A lone tryptophan sits on a helix of our target, 3-isopropylmalate dehydratase from Mucilaginibacter, in a site made up of helices, strand residues and loops. Facing it is an antibody Fv. Every structure and effect described here comes from computing and comparing predicted complexes, and none is measured.

The target reads: MEIMDLYGKKIKIIDLQLAILQADDFRHYQLNGSDKAEYNRQQQAYWEDIYIKLMLLEQQQDNHETEKLD

The starting antibody reads: VH: QVQLLESGGKLVKPGGSLRLSCAASGFTFSDQYMIWIRQAPGKGLEWISYIDEDGKTMIYADSLMGRFTISRDNAKNSLYLQMNSLRTEDTAVYYCARRGIRDSDSDSAGELEVHWGQGTLVTVSS VL: DIVMTQSPLSLPVTPGEPASISCRSSQSLLYFGDLNFLEWYLQKPGQSPQLLIYLASIRASGVPDRFSGSGSGTDFTLKISRVEAEDAGVYYCMQTIQSPLTFGGGTKVEIK

Predicted complex (target, then binder):
Amino acid sequence: MEIMDLYGKKIKIIDLQLAILQADDFRHYQLNGSDKAEYNRQQQAYWEDIYIKLMLLEQQQDNHETEKLD
Amino acid sequence: QVQLLESGGKLVKPGGSLRLSCAASGFTFSDQYMIWIRQAPGKGLEWISYIDEDGKTMIYADSLMGRFTISRDNAKNSLYLQMNSLRTEDTAVYYCARRGIRDSDSDSAGELEVHWGQGTLVTVSS
Amino acid sequence: DIVMTQSPLSLPVTPGEPASISCRSSQSLLYFGDLNFLEWYLQKPGQSPQLLIYLASIRASGVPDRFSGSGSGTDFTLKISRVEAEDAGVYYCMQTIQSPLTFGGGTKVEIK
Repeated sequence: MEIMDLYGKKIKIIDLQLAILQADDFRHYQLNGSDKAEYNRQQQAYWEDIYIKLMLLEQQQDNHETEKLD
Repeated sequence: QVQLLESGGKLVKPGGSLRLSCAASGFTFSDQYMIWIRQAPGKGLEWISYIDEDGKTMIYADSLMGRFTISRDNAKNSLYLQMNSLRTEDTAVYYCARRGIRDSDSDSAGELEVHWGQGTLVTVSS
Repeated sequence: DIVMTQSPLSLPVTPGEPASISCRSSQSLLYFGDLNFLEWYLQKPGQSPQLLIYLASIRASGVPDRFSGSGSGTDFTLKISRVEAEDAGVYYCMQTIQSPLTFGGGTKVEIK
């Protein structure tokens, strides 16, 4: 189970639930200081992209498991 | 300030059950992932479980094999660990912990924060 | 499970001298963003653990700059440039790549 990050790197997902928690944490990560604004923007964009992709993977697994006839 | 206070630790016999509580204050509890960690006397740290903000995702160390259940009550700012079928090797100080990146007051800036409670001792002995 | 191995097990240090603690993981901790998912904790005598370093090299808020973390992949080091009396305690590394989260066995730093 893999995703591709914003920079085109394939990342093998070792533990999906833990990865979601980490991405949710780090998308809020910021360094304090006016000279950190560009770094913070780039990090936020990176982790937001990872978070969305991991949430989509989780949703695909849930939909597959809950696919049944009425 | 952030405070976490564990309670409920006591002496129990093997095969018994015990429920630990963790009272939280000084942060928005419903926004936080919460963790249980234990430390046997004179030994190292062992992660037990974590639970997400709304209590829908709960992950456990495999060695606990369905004997322990993490839960939370966001209305009471409380985290729980239900421990069943206790064994002598479960003797430890049990810590709750808050791990995550949280908003500061006005600008939402934050760094990783990890806060631990003071621990509660569980002794499992005949 | 990912095994975390620390050395040395015990480290007596004279105040004002440097200290260095090694942590090795059984698997690479290099993960998202080419970051290493490794944390360092200090447990002072009679206290709960406290976070020192995360992502292998970032100091947590309030941690003195005499503490630094380095390393990548499977080999990591925590350094204390000038040990002070309040630095005594047990140091643990921890991986956050997969469940169960696992700690090293600890390194006890003693002030001589």

Numbering runs sequentially along each chain. Antibody residues are marked heavy or light, and all others belong to the target.

The first mutant has isoleucine in place of light Phe32 and asparagine in place of light Gly33, both in CDR-L1. The phenylalanine lies against Ile11, Ile13, Ala19, Trp47 and Ile50, while the glycine backbone hydrogen-bonds to Tyr46. Would binding suffer? No, it is predicted to improve, and this becomes the best design so far.

The isoleucine keeps Ile11, Trp47 and Ile50, though light Tyr31 loses Ile11. The asparagine retains the backbone bond, adds a hydrogen bond to Gln43, and rests against Tyr46 and Trp47. Those additions may explain the gain, but neither substitution is tested alone.

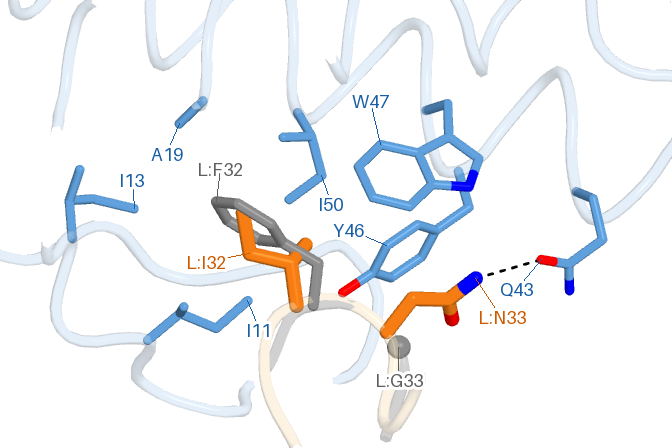
Isoleucine in place of light Phe32 and asparagine in place of light Gly33, with old side chains gray, new ones orange, and target residues including Gln43, Tyr46 and Trp47 blue. These views use one predicted model apiece and draw its polar contacts as dashes; the text follows the consensus of the predictions, so the two can differ.

How does affinity change with proline in place of heavy Ala109 and isoleucine in place of light Asn33? The alanine, in CDR-H3, only grazes Gln30 and Asn32, whereas the asparagine engages Gln43, Tyr46 and Trp47. Predicted affinity falls sharply, and the pair is dropped. The proline brushes Gln30, and the new isoleucine touches only Tyr46, without hydrogen bonds. Losing those bonds is a plausible cause, although this mutant alone cannot clear the proline.

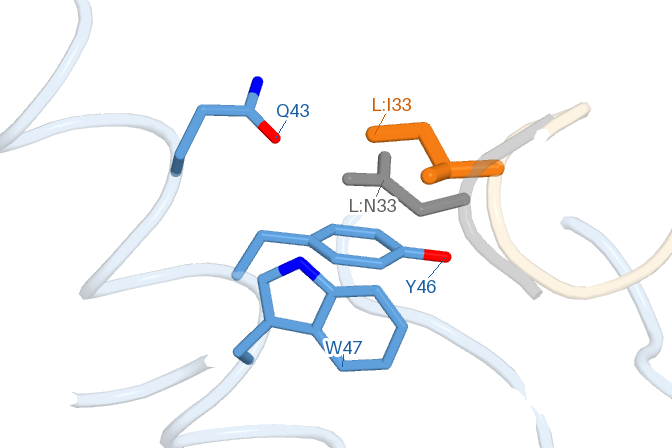
Isoleucine in place of light Asn33, beside Gln43, Tyr46 and Trp47.

Light Leu35, in CDR-L1, scarcely reaches Trp47. With asparagine in its place, is binding increased, decreased or unchanged? About unchanged, by prediction, so leucine stays. The asparagine is just as marginal to Trp47, which suggests that this position contributes little. A salt bridge appearing between heavy Arg99 and Asp25 brings no evident benefit.

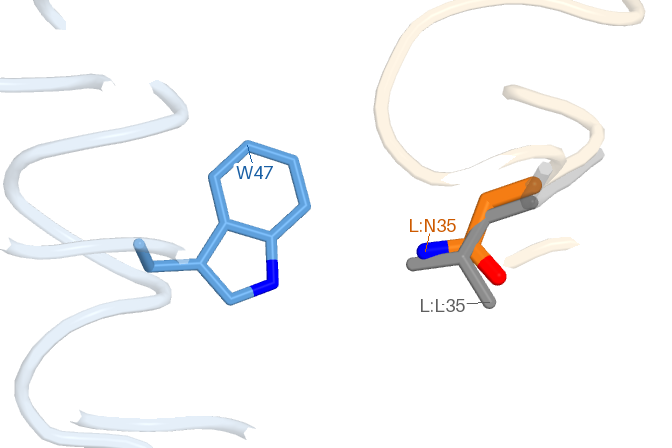
Asparagine in place of light Leu35, near Trp47.

If glutamate stands in place of light Ile32, among Ile11, Trp47 and Ile50, does binding suffer? Yes, predicted binding suffers badly. No reliable arrangement of the complex emerges, so there are no new contacts to inspect. The likely trouble is the cost of stripping water from a carboxylate to bury it among hydrophobic side chains.

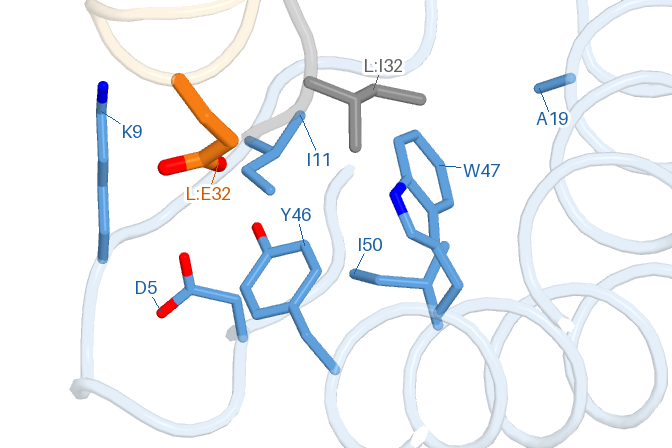
Glutamate in place of light Ile32, overlaid on the earlier pose near Ile11, Trp47 and Ile50.

What happens to affinity with leucine in place of heavy Ala109, at the fringe of Gln30 and Asn32, and lysine in place of light Asp34, which forms a salt bridge with Lys9? Computed affinity drops steeply, and the antibody cannot be placed with confidence. Turning an attraction to Lys9 into a repulsion is the obvious suspect, but the leucine may share the blame. Neither is kept.

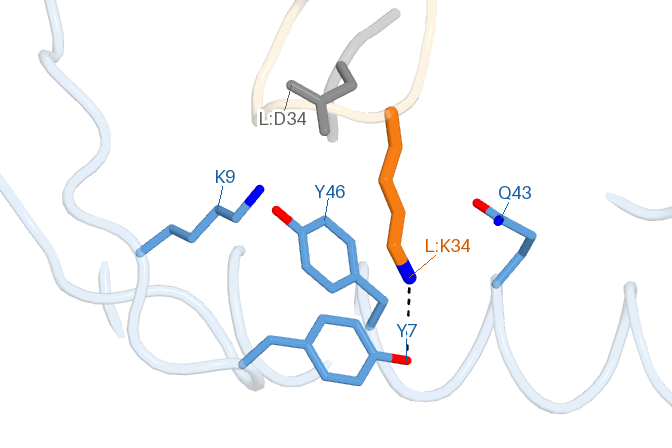
Lysine in place of light Asp34, with Tyr7, Lys9, Gln43 and Tyr46.

Now take proline in place of heavy Tyr50 and threonine in place of light Ile32. The tyrosine, in CDR-H2, leans on Leu18 and Leu21 and hydrogen-bonds to the Leu18 backbone; the isoleucine meets Ile11, Trp47 and Ile50. Is binding stronger, weaker or the same? Much weaker in the prediction, with no trustworthy pose. Proline removes an aromatic ring and may distort the backbone, while threonine brings a hydroxyl to a greasy patch. Either could be responsible.

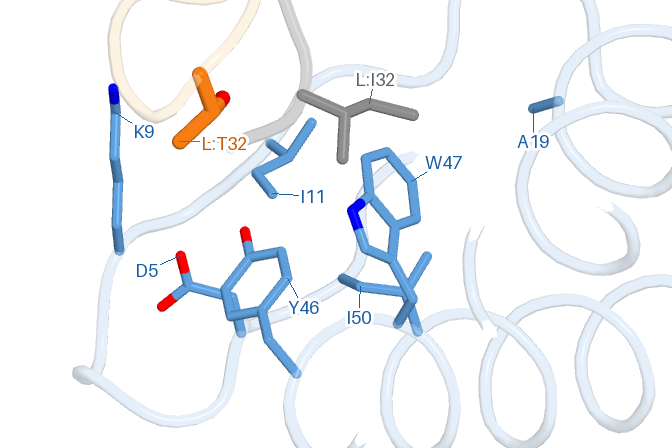
Threonine in place of light Ile32, overlaid on the earlier pose near Ile11, Trp47 and Ile50.

Would tyrosine in place of light Ile32, against the same Ile11, Trp47 and Ile50, hurt binding? Yes, modelled binding weakens. The tyrosine keeps those partners, adds Tyr46 and makes a backbone hydrogen bond to Lys9, while light Tyr31 gains Ile11 and Lys12. However, light Asn33 loses Trp47, and light Thr96 loses a hydrogen bond to Gln22. Perhaps the bulkier side chain shifts the light chain at a cost the new contacts cannot repay.

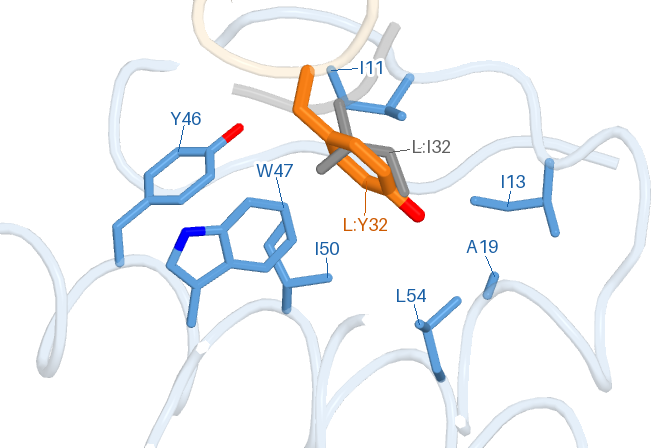
Tyrosine in place of light Ile32, among Ile11, Tyr46, Trp47 and Ile50.

Light Phe37, in CDR-L1, covers Gln22 and Phe26, and light Thr96, in CDR-L3, hydrogen-bonds to Gln22 through backbone and side chain. How does affinity respond to alanine in place of the former and serine in place of the latter? It is expected to fall a long way, and the docking becomes uncertain. Serine preserves a hydroxyl, so a gap left by the missing ring seems the likelier cause, though the two are not separated.

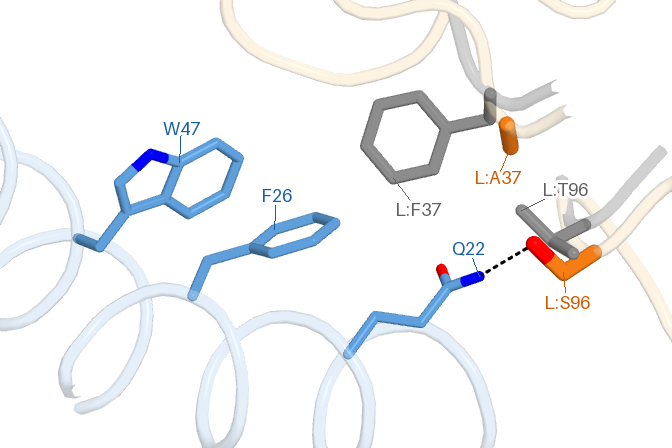
Alanine in place of light Phe37 and serine in place of light Thr96, with Gln22, Phe26 and Trp47.

Does histidine in place of light Ile32, the partner of Ile11, Trp47 and Ile50, increase binding, decrease it or leave it alone? Predicted binding is greatly decreased, with no dependable structure to examine. A polar ring presumably suits this hydrophobic surface poorly, even when uncharged.

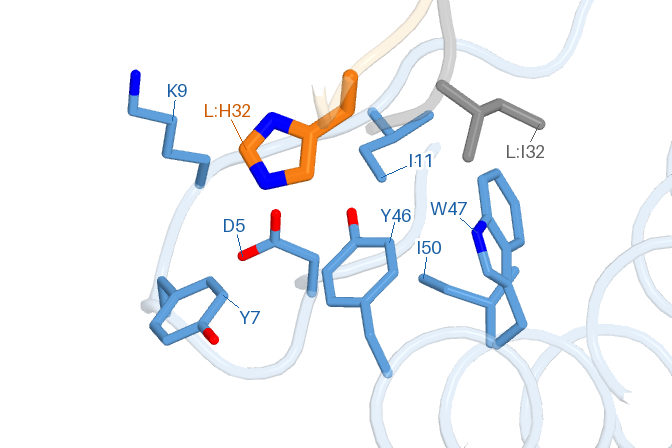
Histidine in place of light Ile32, near Lys9, Ile11, Trp47 and Ile50.

If valine goes in place of light Ile32, again facing Ile11, Trp47 and Ile50, does binding suffer? Yes, it is computed to weaken, so isoleucine remains. Valine touches the same residues, and the contacts alone do not explain the loss. Being a carbon shorter, it may fill the space less snugly.

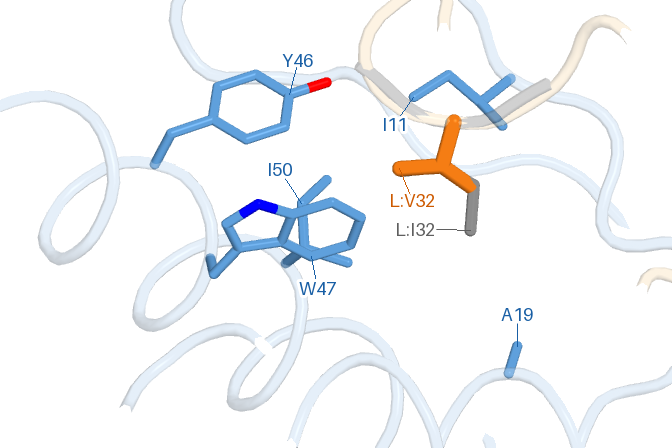
Valine in place of light Ile32, against Ile11, Trp47 and Ile50.

In the best design so far, heavy Tyr33 of CDR-H1 rests on Leu21. How does leucine in its place change affinity? Hardly at all, the prediction says, and it is not adopted. Leucine still meets Leu21, which may be enough to match the tyrosine, even though Leu18 loses its backbone hydrogen bond with heavy Tyr50 and its contact with light Leu101.

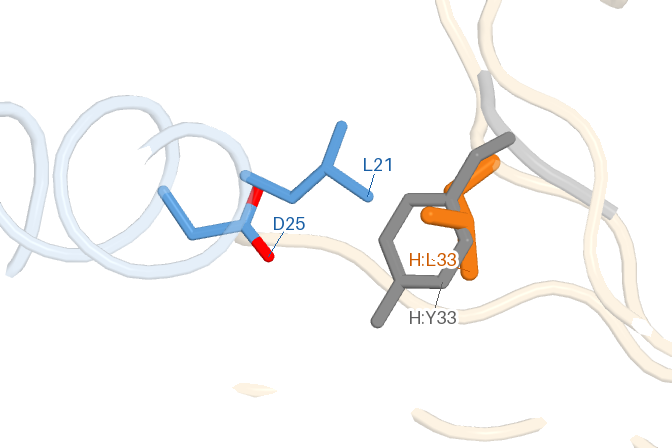
Leucine in place of heavy Tyr33, beside Leu21 and Asp25.

And with lysine in place of heavy Tyr33, that same neighbour of Leu21, is binding increased, decreased or unchanged? Increased, by prediction. This is now the best design so far, with the lysine joining light Ile32 and light Asn33.

The lysine lies along Leu21 and Asp25 and forms salt bridges with Asp24 and Asp25. Nearby, heavy Thr57 gains Leu21 and heavy Ile59 gains Leu18, although heavy Tyr50 loses its hydrogen bond and heavy Glu53 comes close to the like charge of Asp25. Since leucine also reaches Leu21 without any gain, the positive charge probably makes the difference.

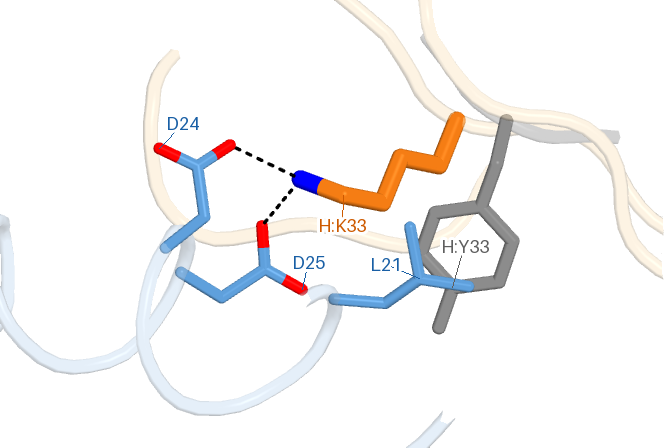
Lysine in place of heavy Tyr33, with Leu21, Asp24 and Asp25.

Would binding suffer with proline in place of heavy Ala109 and arginine in place of heavy Gly110? The alanine skims Gln30 and Asn32, and the glycine shares a backbone-to-backbone hydrogen bond with Gln30. No, modelled binding holds steady, and the pair is not carried forward. The proline settles against Leu31 and Asn32, the arginine preserves the bond, and heavy Glu111 reaches Tyr29. A backbone bond can survive a change of side chain, but why the added packing earns nothing is unclear.

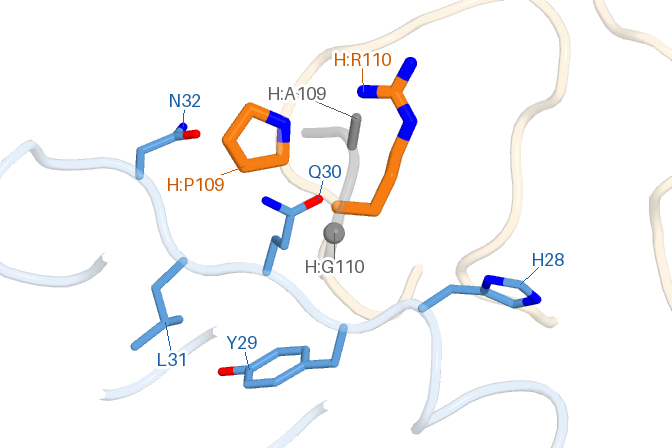
Proline in place of heavy Ala109 and arginine in place of heavy Gly110, along the target from His28 to Asn32.

What does proline in place of heavy Ala109, that faint neighbour of Gln30 and Asn32, do to affinity by itself? Predicted affinity stays about level, and alanine is retained. The proline touches the same residues just as lightly. This points to the loss of light Asn33 as the cause of the second mutant's steep fall, although that mutant lacks heavy Lys33.

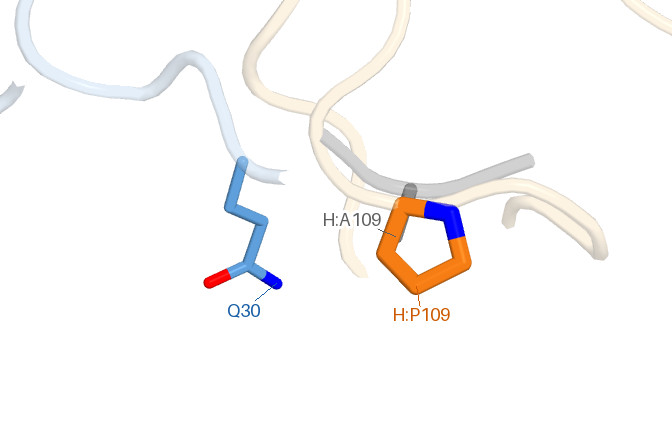
Proline in place of heavy Ala109, near Gln30.

Heavy Lys56, in CDR-H2, has no lasting contact with the target. Does arginine in its place raise binding, lower it or neither? Neither, as computed, so lysine stays. The arginine also finds no steady partner, and exchanging positive side chains away from the target presumably alters little.

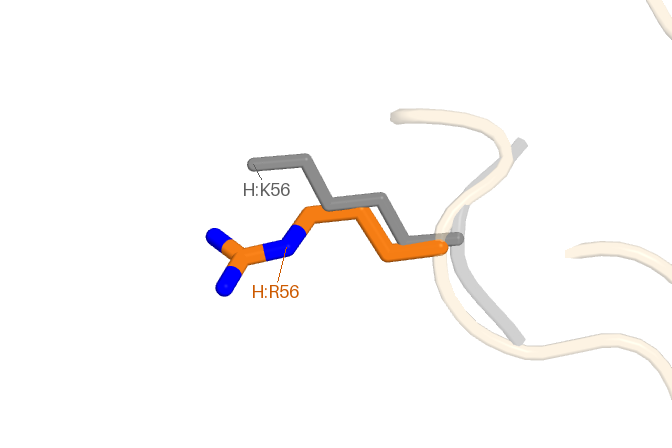
Arginine in place of heavy Lys56, with no target residue close enough to show.

With heavy Lys33 present, would asparagine in place of light Leu35, still only glancing off Trp47, harm binding? No, it is again predicted to hold steady, and again it is not kept. The asparagine remains peripheral, and light Phe37 loses its contact with Phe26 without a clear penalty. The position appears to tolerate this exchange in both settings.

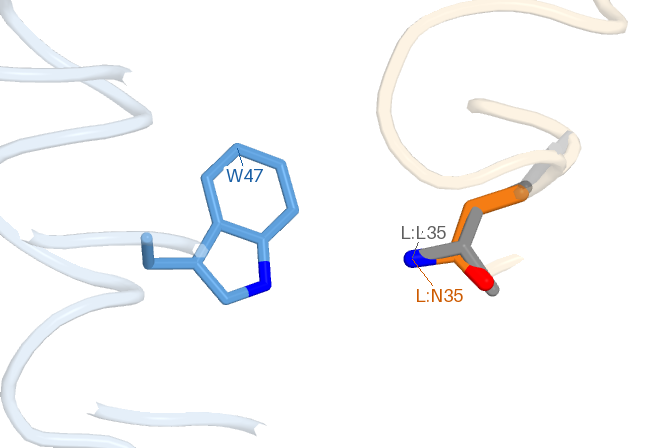
Asparagine in place of light Leu35, shown with Trp47.

The best design overall therefore has lysine in place of heavy Tyr33, isoleucine in place of light Phe32 and asparagine in place of light Gly33. Its predicted binding is far better than that of the starting antibody, and its interface is modelled with confidence.

Its sequence reads: VH: QVQLLESGGKLVKPGGSLRLSCAASGFTFSDQKMIWIRQAPGKGLEWISYIDEDGKTMIYADSLMGRFTISRDNAKNSLYLQMNSLRTEDTAVYYCARRGIRDSDSDSAGELEVHWGQGTLVTVSS VL: DIVMTQSPLSLPVTPGEPASISCRSSQSLLYINDLNFLEWYLQKPGQSPQLLIYLASIRASGVPDRFSGSGSGTDFTLKISRVEAEDAGVYYCMQTIQSPLTFGGGTKVEIK

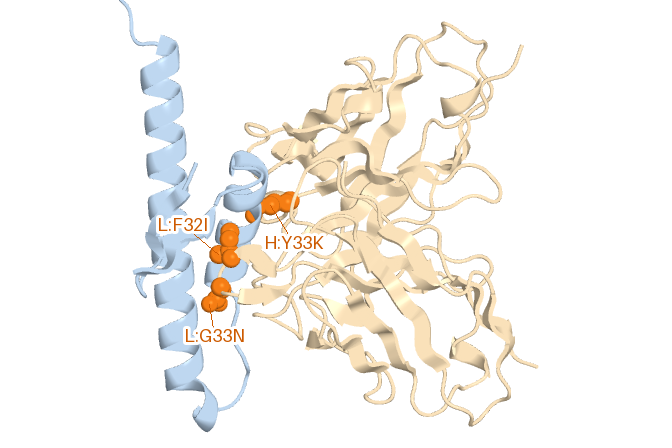
The whole final complex, with the target pale blue, the antibody pale orange and the substituted side chains as orange spheres.

What, then, does this target want? The predictions favor a fitted hydrophobic side chain at light 32, with isoleucine against Ile11, Trp47 and Ile50. They favor asparagine at light 33 for hydrogen bonds to Gln43 and Tyr46, and lysine at heavy 33 to meet Asp24 and Asp25. Less directly, since the evidence comes from paired substitutions, they favor keeping light Asp34 opposite Lys9, the ring of light Phe37 on Gln22 and Phe26, and that of heavy Tyr50 on Leu18 and Leu21.

The substitutions tried at light 35 and heavy 56, 109 and 110 offer no predicted gain. What the predictions most clearly advise against is a charged or polar side chain at light 32, where even the smaller valine and the larger tyrosine fall short of isoleucine.